A proline at the start of a short helix marks this binding site on large ribosomal subunit protein uL30 from Pyrococcus furiosus. An 83-residue helical minibinder was modelled against it and edited in rounds, each starting from the best design so far, called the parent sequence. Every structure and outcome here came from computer prediction, with nothing measured at the bench.

Target sequence: MAKLAVIRIRGRVNVKRPVRDTLAMLRLHRVNHCVIVDDTPSYLGMLQKAKDYITWGEINAETLAKLIRKRGRLIGNKPVTDEYVKEKLGMTIEEFAQKVVNGEMSLKDLPNLKPVFRLHPPRGGFRGSKKRSFKEGGALGYRGEKINELIERML

Starting binder: SRVSRILNAKTARETFEALLDFIRYLESQPGVSDENRSFLRLIRRSVERTLRSPRIDRKFREFIRLSAKEGFVNWLRNVERKQ

Folding the sequences together gives this model.
């Protein structure tokens, strides 16, 4: 089982209804928003439906820890700190991220964590057209483990 | 056709088995791009886990509710056409 990071990279203009509904179900309402999903057949099918608006790939524990630390937000828009994670779960952010990637825990196990990470626009851009797939030299669709370098440029 | 087998399946198990067979067929085709092959592998592993799950009927209801079947059928058809 893998955890997938999914980032919305195209906006709302002229989005057809089935894709718009899919993006809403993924909670991807704005460009540069990121969610973490399981690699279930349901989620993988949804990603394919929205493929022209998103990019995704397998997030590793190091990147997830950075994501939580730098872009994680609690209810009330409070940052996620080591003190908070220690208080609630008895571990560090890094230990929590490792357990999530391993499938031992879920992001929902951290109380009050908002399910969407708001990312900064990537340093150096997306390095490809927003109208072509990653394989074709564009920005869209599945990029495997290369999602991690993109996330780090968006922290 | 492989698409028809998926669409005409009557049970959760039949649906995921039909999907798995189509994925395996495409994954073996030499004309499939490396990107598509990597994603087919990810989907294959995910469907294999689902077939072993004691909660397959619950997972199937979610799969249908989220319109994931339609998404896969359309994508797999396109992958086959381009090879």
């Amino acid at each position: 089982m893998a955890k997938l990071a999914v980032i919305r990279i195209r906006g709302r203009v002229n989005v057809k209804r089935p894709v718009r509904d899919t993006l809403a179900m993924l909670r991807l309402h704005r460009v540069n928003h990121c969610v973490i999903v399981d690699d279930t057949p349901s989620y993988l099918g949804m990603l394919q439906k929205a493929k022209d608006y998103i990019t995704w790939g397998e997030i590793n524990a190091e990147t997830l820890a950075k994501l939580i630390r730098k872009r994680g937000r609690l209810i009330g828009n409070k940052p996620v700190t080591d003190e908070y994670v220690k208080e609630k779960l008895g571990m560090t952010i890094e230990e929590f991220a490792q357990k999530v990637v391993n499938g031992e825990m879920s992001l929902k196990d951290l109380p009050n964590l908002k399910p969407v990470f708001r990312l900064h626009p990537p340093r150096g851009g997306f390095r490809g057209s927003k109208k072509r797939s990653f394989k074709e030299g564009g920005a869209l669709g599945y990029r495997g483990e290369k999602i991690n370098e993109l996330i780090e440029r968006m922290l | 056709s492989r698409v028809s087998r998926i669409l005409n399946a009557k049970t959760a198990r039949e649906t995921f088995e039909a999907l798995l067979d189509f994925i395996r067929y495409l994954e073996s085709q030499p004309g499939v791009s490396d990107e598509n092959r990597s994603f087919l592998r990810l989907i294959r592993r995910s469907v294999e886990r689902t077939l072993r799950s004691p909660r397959i009927d619950r997972k199937f209801r979610e799969f249908i509710r989220l319109s994931a079947k339609e998404g896969f059928v359309n994508w797999l058809r396109n992958v086959e056409r381009k090879q």

In the starting model, binder residues F16, S46, F63 and F72 surrounded that proline, target P41. The binder's third, fourth and fifth helices supplied most of the interface.

Round 1 combined N36D, F39M and S46A in the third helix. Binder N36 had no steady partner, F39 lay against target L44, Q48, W56 and Y142, and S46 touched target P41 and hydrogen-bonded to the backbone of D39. The edited binder was predicted to bind more avidly than the start, and it became the parent sequence. D36 formed a salt bridge with target K135, M39 kept all its neighbours but L44, and A46 nestled against target T40 and P41. The charge pair and the snug methyl group may both have helped, though no edit was isolated.

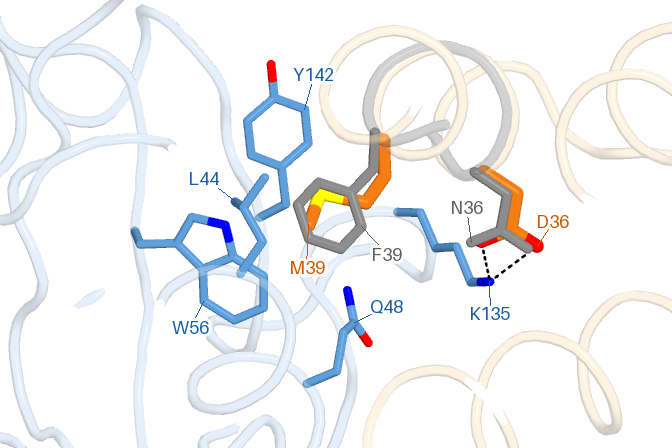
F39M and N36D are shown with old side chains in gray, new ones in orange, and target L44, Q48, W56, K135 and Y142 in blue. Only one of the repeated predictions is pictured each time, with dashes for its possible hydrogen bonds; only those that persist from model to model count as bonds in the text.

Round 2 paired A46H, beside target T40 and P41, with G71Q, where the fifth helix grazed target G45, Q48 and K49. Once they were introduced, the predicted interaction weakened sharply, and both were dropped. No reliable pose emerged. Either larger side chain could have held the surfaces apart.

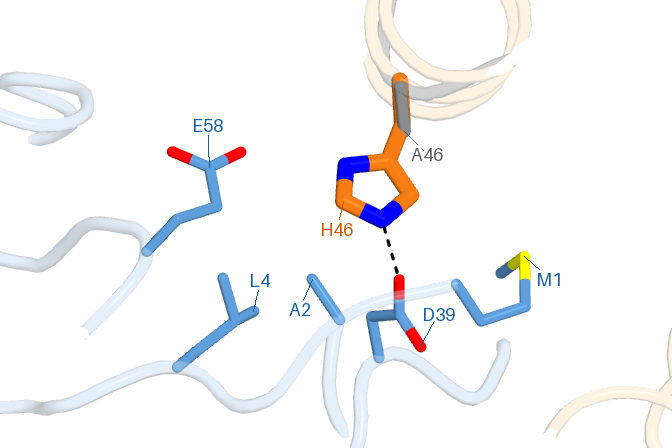
A46H is shown near target M1, A2, L4, D39 and E58, with the old binder laid onto the new pose.

Round 3 made one edit, A46F, at the same contact with target T40 and P41. The predicted hold was far looser, so alanine stayed. Again the binder could not be placed with confidence. A ring here was enough to cause the loss, probably because there was little room beside the proline.

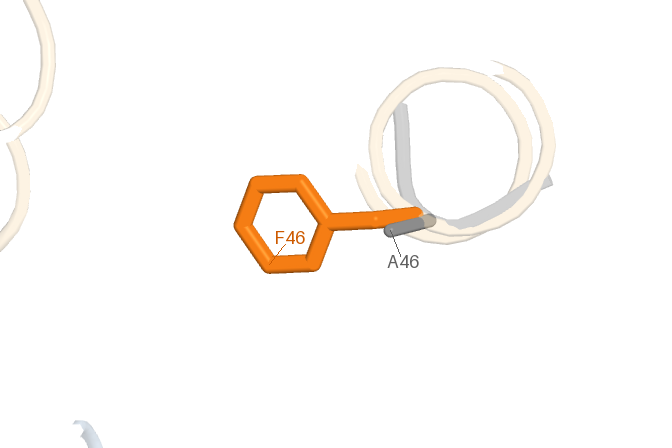
A46F is shown with the old binder laid onto the new pose and no target residue close enough to draw.

Round 4 brought S38V, E62Q and F72S. Binder S38 had touched target Y142, E62 had touched S42, and F72 had covered P41, L44 and G45. Together the edits tended to leave predicted binding alone, and were not kept. V38 and Q62 retained their partners, while S72 only brushed the target and the bridge to target K135 disappeared. New packing, including binder V47 on target P41, may have compensated.

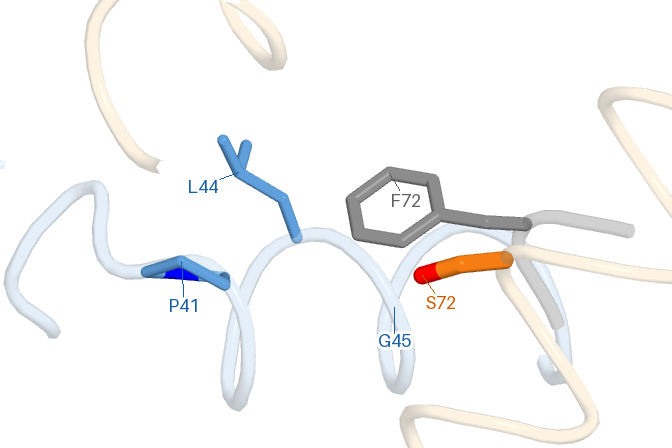
F72S is shown beside target P41, L44 and G45.

Round 5 tested W75Q, where a fifth-helix tryptophan rested on target Q48. This binder was predicted to stick about as well as the parent sequence, which stayed in place. Q75 still lay against Q48 and added a hydrogen bond to it, suggesting that a large ring was dispensable here.

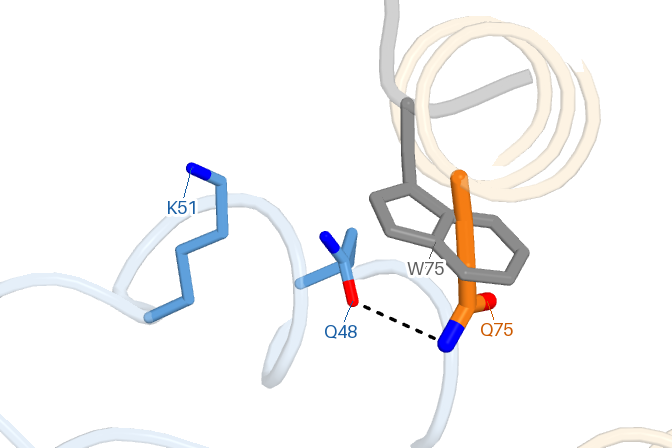
W75Q is shown with target Q48 and K51.

Round 6 combined D36E, S38Y and R49V. Binder D36 had paired with target K135 and S38 had met Y142, while R49 touched target M1 and held D39 through a salt bridge and a backbone hydrogen bond. In the prediction, the variant performed far worse than the parent sequence and was discarded. Y38 hydrogen-bonded to target Y142, but E36 had no steady partner and V49 merely grazed M1. Losing the salt bridges was a likely cause, although bulk at binder position 38 may have contributed.

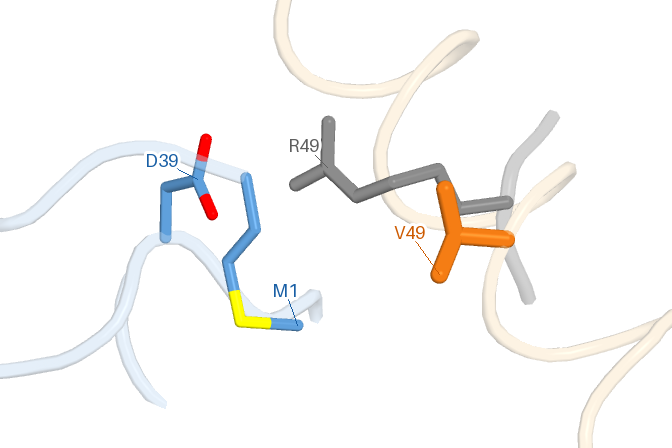
R49V is shown with target M1 and D39.

Round 7 introduced E35F, A46M and G71S. Binder E35 had hydrogen-bonded to the backbone of target K135, A46 sat on T40 and P41, and G71 skimmed the target helix. This binder was expected to bind less avidly than the parent sequence and was set aside. F35 lay against target F134, K135 and Y142, and the new methionine reached L44, but binder F16 came away from target P41. Crowding at binder position 46 may have outweighed the added packing.

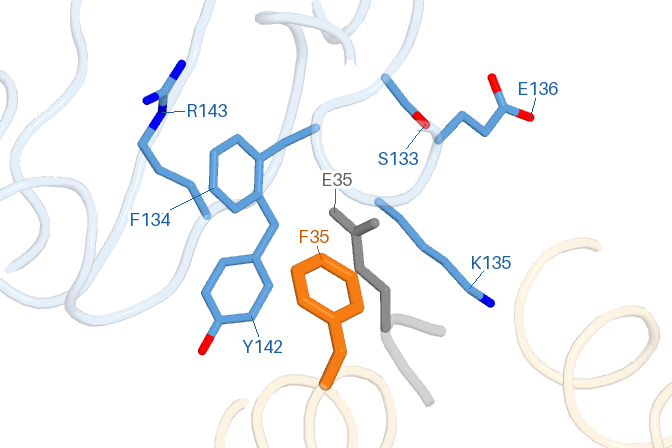
E35F is shown among target residues including F134, K135 and Y142.

Round 8 joined S33D, in a loop that brushed target K135, with F63L, where the fourth helix met target P41 and S42. With these edits the modelled interaction weakened, and neither was kept. D33 gained a salt bridge to K135 and L63 retained the old contacts, though binder E35 lost its hydrogen bond. The contacts gave no clear explanation, but leucine may have covered the proline less well than a flat ring.

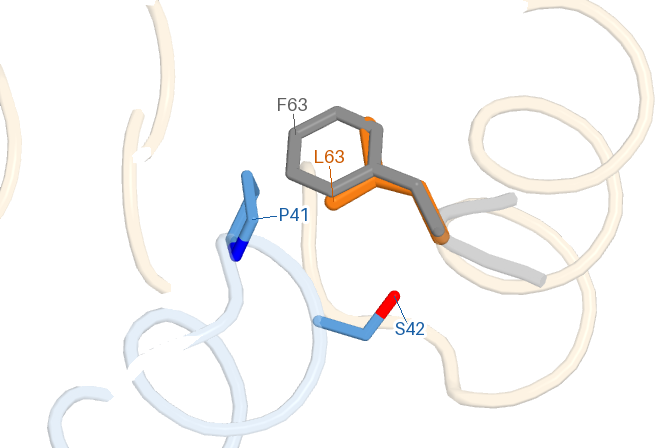
F63L is shown against target P41 and S42.

Round 9 made the edits S38G, next to target Y142, and N78E, at a fifth-helix position with no steady partner. The predicted hold was tighter, and this became the parent sequence. G38 scarcely reached Y142, while E78 formed a salt bridge with target K51. That charge pair was a plausible source of the gain, but its effect was not separated from the glycine's.

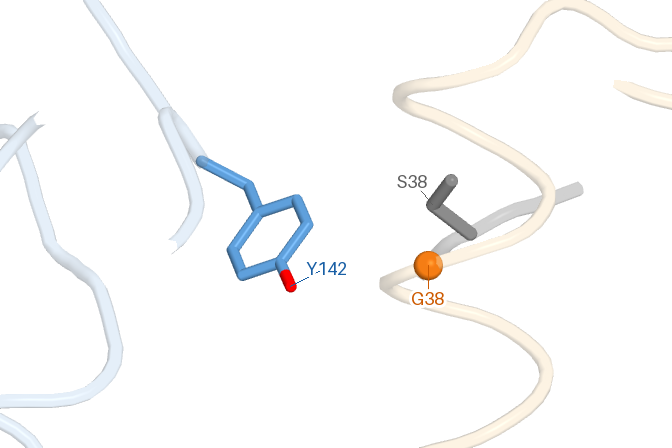
S38G is shown beside target Y142.

Round 10 tried W75I at the contact with target Q48. It tended to worsen predicted binding, so tryptophan remained. I75 still touched Q48, but binder M39 lost that contact and A46 left target T40. Since glutamine had been tolerated, the trouble may have been isoleucine's branching close to the backbone.

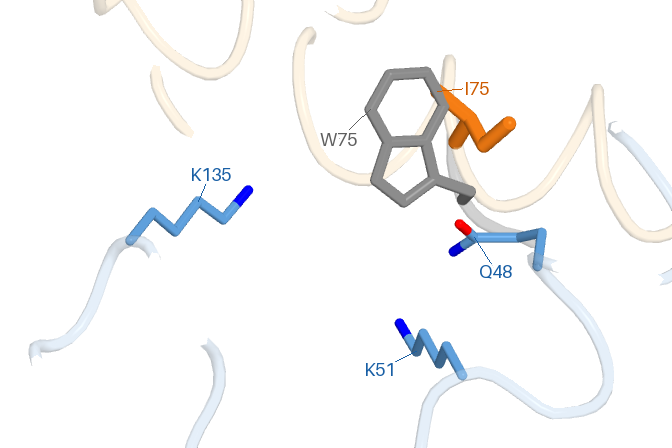
W75I is shown with target Q48, K51 and K135.

Round 11 tested F72L, replacing the ring over target P41, L44 and G45. The binder bearing it was predicted to stick better than the parent sequence, and the edit was carried forward. L72 touched L44 and G45, and binder I43 regained contact with target L44. A smaller hydrophobic side chain probably let the neighbouring helices settle more closely.

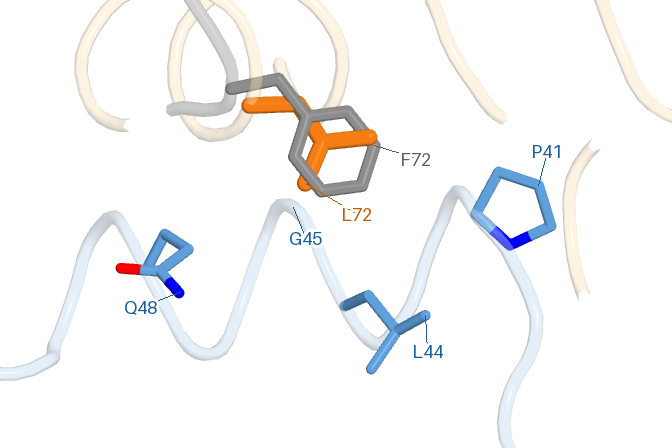
F72L is shown with target P41, L44, G45 and Q48.

Round 12 combined G38M, K59G and A68L. Binder G38 and K59 had only grazed target Y142 and S42, respectively, while A68 sat against S42 and G45. The variant's computed binding was far worse than that of the parent sequence, and it was rejected. M38 met target Y142, G59 stayed marginal, and L68 touched target S42 and M46. The pose shifted, breaking the bridge to target K135 and bringing binder E35 near the like-charged target E136. Leucine may have wedged open a close approach, though the other edits could share the blame.

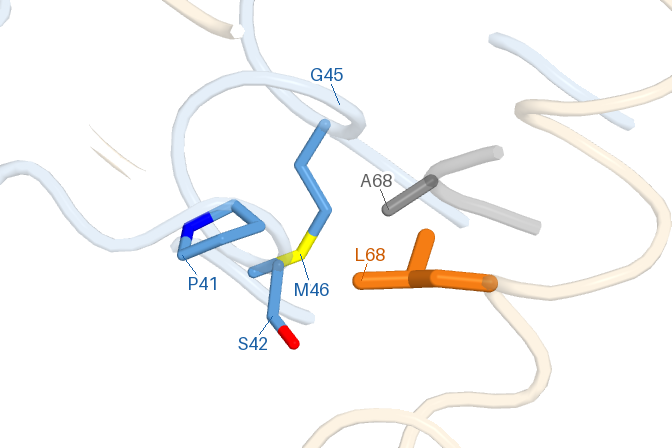
A68L is shown with target P41, S42, G45 and M46.

Round 13 brought S1D, K69L and W75F. Of the old residues, only W75 had a steady partner, target Q48. The binder was expected to bind about as avidly as the parent sequence, which was retained. F75 took over the Q48 contact, and D1 and L69 stayed clear of the target, which probably explained the small effect.

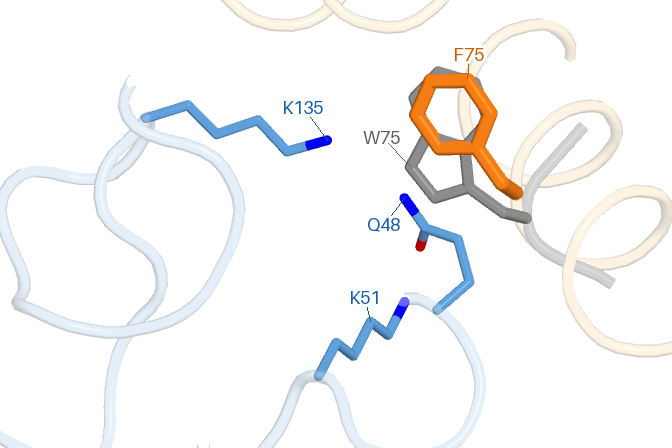
W75F is shown with target Q48, K51 and K135.

Round 14 trimmed side chains with I43V, L66A and S67G. Binder I43 had touched target L44, L66 had touched M25 and M46, and S67 had touched K49. The predicted interaction persisted essentially unaltered, and the edits were not adopted. V43 kept its partner, A66 kept only target M46, and G67 hardly reached K49. The lost packing may have mattered little, or been offset by a new salt bridge from binder K82 to target E136.

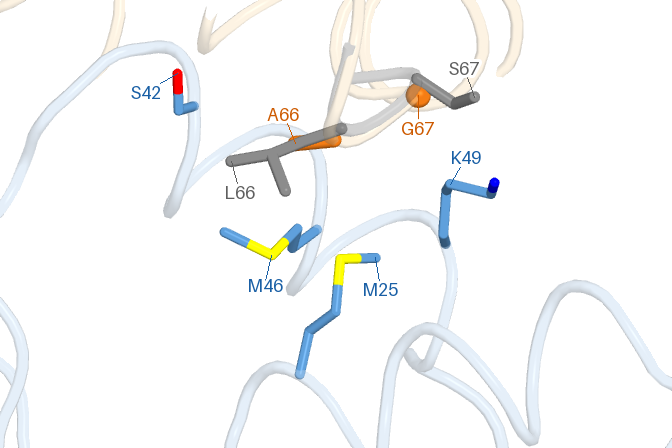
L66A and S67G are shown with target M25, S42, M46 and K49.

Round 15 made the edits A46N, beside target T40 and P41, and S67Q, beside target K49. The predicted hold was looser, and both were dropped. N46 hydrogen-bonded to target D39, and Q67 to K49. However, binder R49 lost its bond to the D39 backbone and F16 left target P41. Asparagine seemed to gain its polar contacts by displacing existing ones.

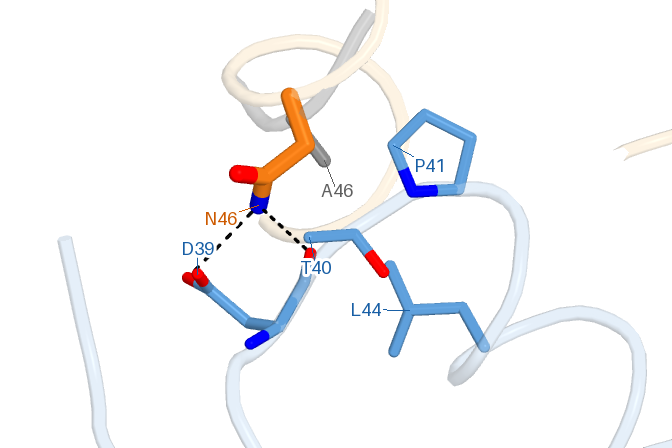
A46N is shown with target D39, T40, P41 and L44.

Round 16 tested E78D, shortening the acid paired with target K51. It tended to leave predicted binding alone, and glutamate stayed. D78 made the same salt bridge, suggesting that either length could deliver the charge.

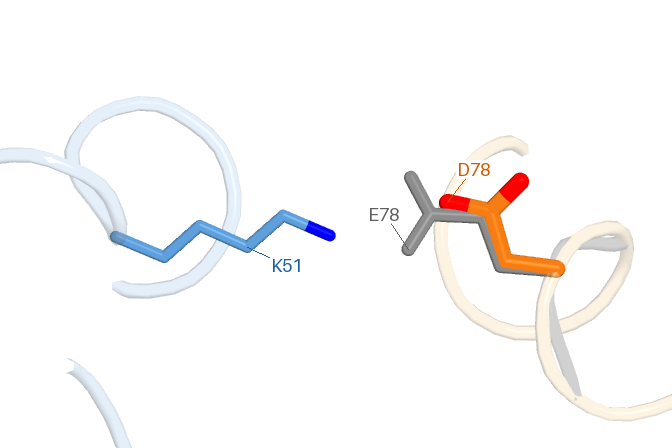
E78D is shown with target K51.

Round 17 tried M39R, where methionine lay among target L44, Q48, W56 and Y142. This binder was predicted to stick worse than the parent sequence and was not kept. R39 hydrogen-bonded to Q48 and still touched the aromatic rings, but both it and binder I43 lost target L44. A charged group probably suited this largely hydrophobic patch poorly.

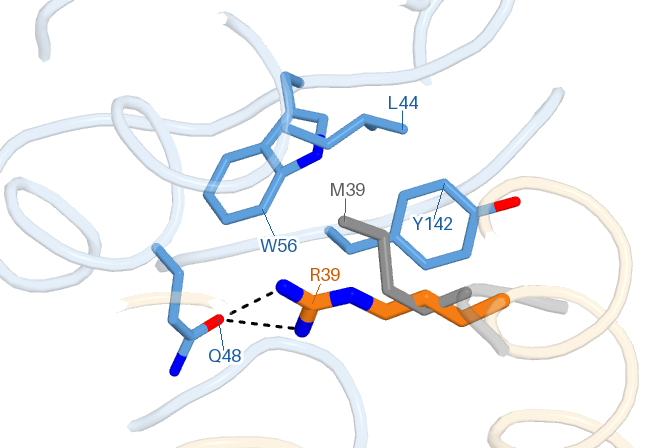
M39R is shown among target L44, Q48, W56 and Y142.

Round 18 combined M39Q, in that same patch, with E62L and F63Q, where the old residues met target S42 and, for F63, also P41. The variant performed far worse than the parent sequence in the prediction and was discarded. Q39 hydrogen-bonded to target Q48 but lost L44 and W56, L62 had no steady partner, and Q63 only brushed S42. Removing hydrophobic cover from both the patch and the proline was the likely cost.

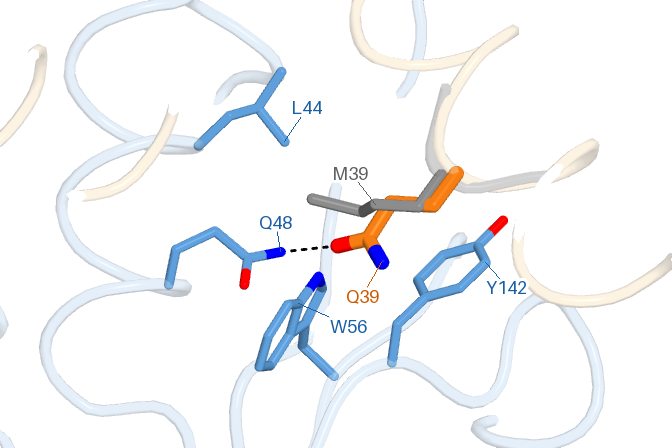
M39Q is shown among target L44, Q48, W56 and Y142.

Round 19 tested W75F alone at the contact with target Q48. The binder was expected to bind about as avidly as the parent sequence, so tryptophan stayed. F75 rested on Q48, where a smaller ring apparently sufficed.

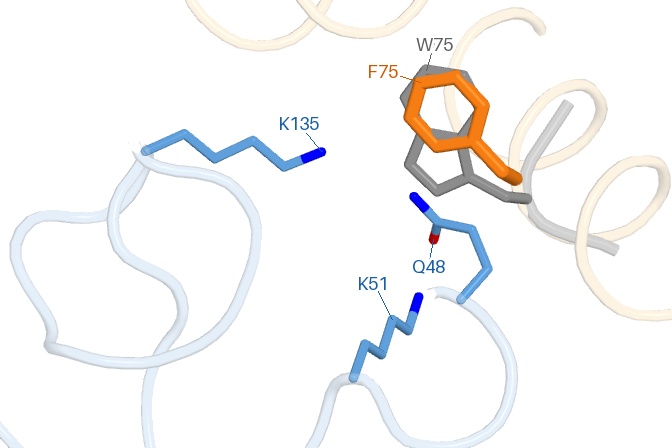
W75F is shown beside target Q48, K51 and K135.

The best design was the one from round 11, carrying N36D, S38G, F39M, S46A, F72L and N78E. Its predicted binding was far better than that of the start, and its interface was modelled with confidence.

Final binder: SRVSRILNAKTARETFEALLDFIRYLESQPGVSDEDRGMLRLIRRAVERTLRSPRIDRKFREFIRLSAKEGLVNWLREVERKQ

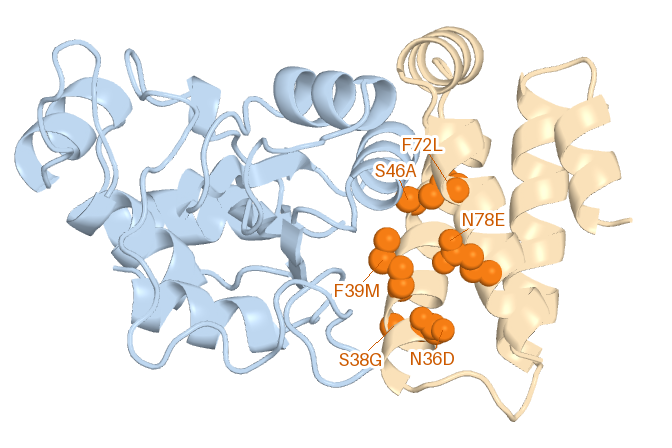
The final complex is shown with the target in pale blue, the binder in pale orange, and side chains that differ from the start as orange spheres.

Overall, the predictions favored a close hydrophobic fit around target P41, L44 and G45. On the binder, that meant alanine at 46 and leucine over phenylalanine at 72, with methionine at 39 reaching toward target W56 and Y142. Keeping binder F63, A68 and a small residue at 38 also looked preferable, although that evidence came from combined edits. Around this core, the favored designs paired binder D36 with target K135, binder R49 with target D39, and either acid at binder 78 with target K51. Binder position 75 accepted tryptophan, phenylalanine or glutamine. The predictions argued against isoleucine there, against bulk at 46, and against polar replacements at 39, even when they added a hydrogen bond.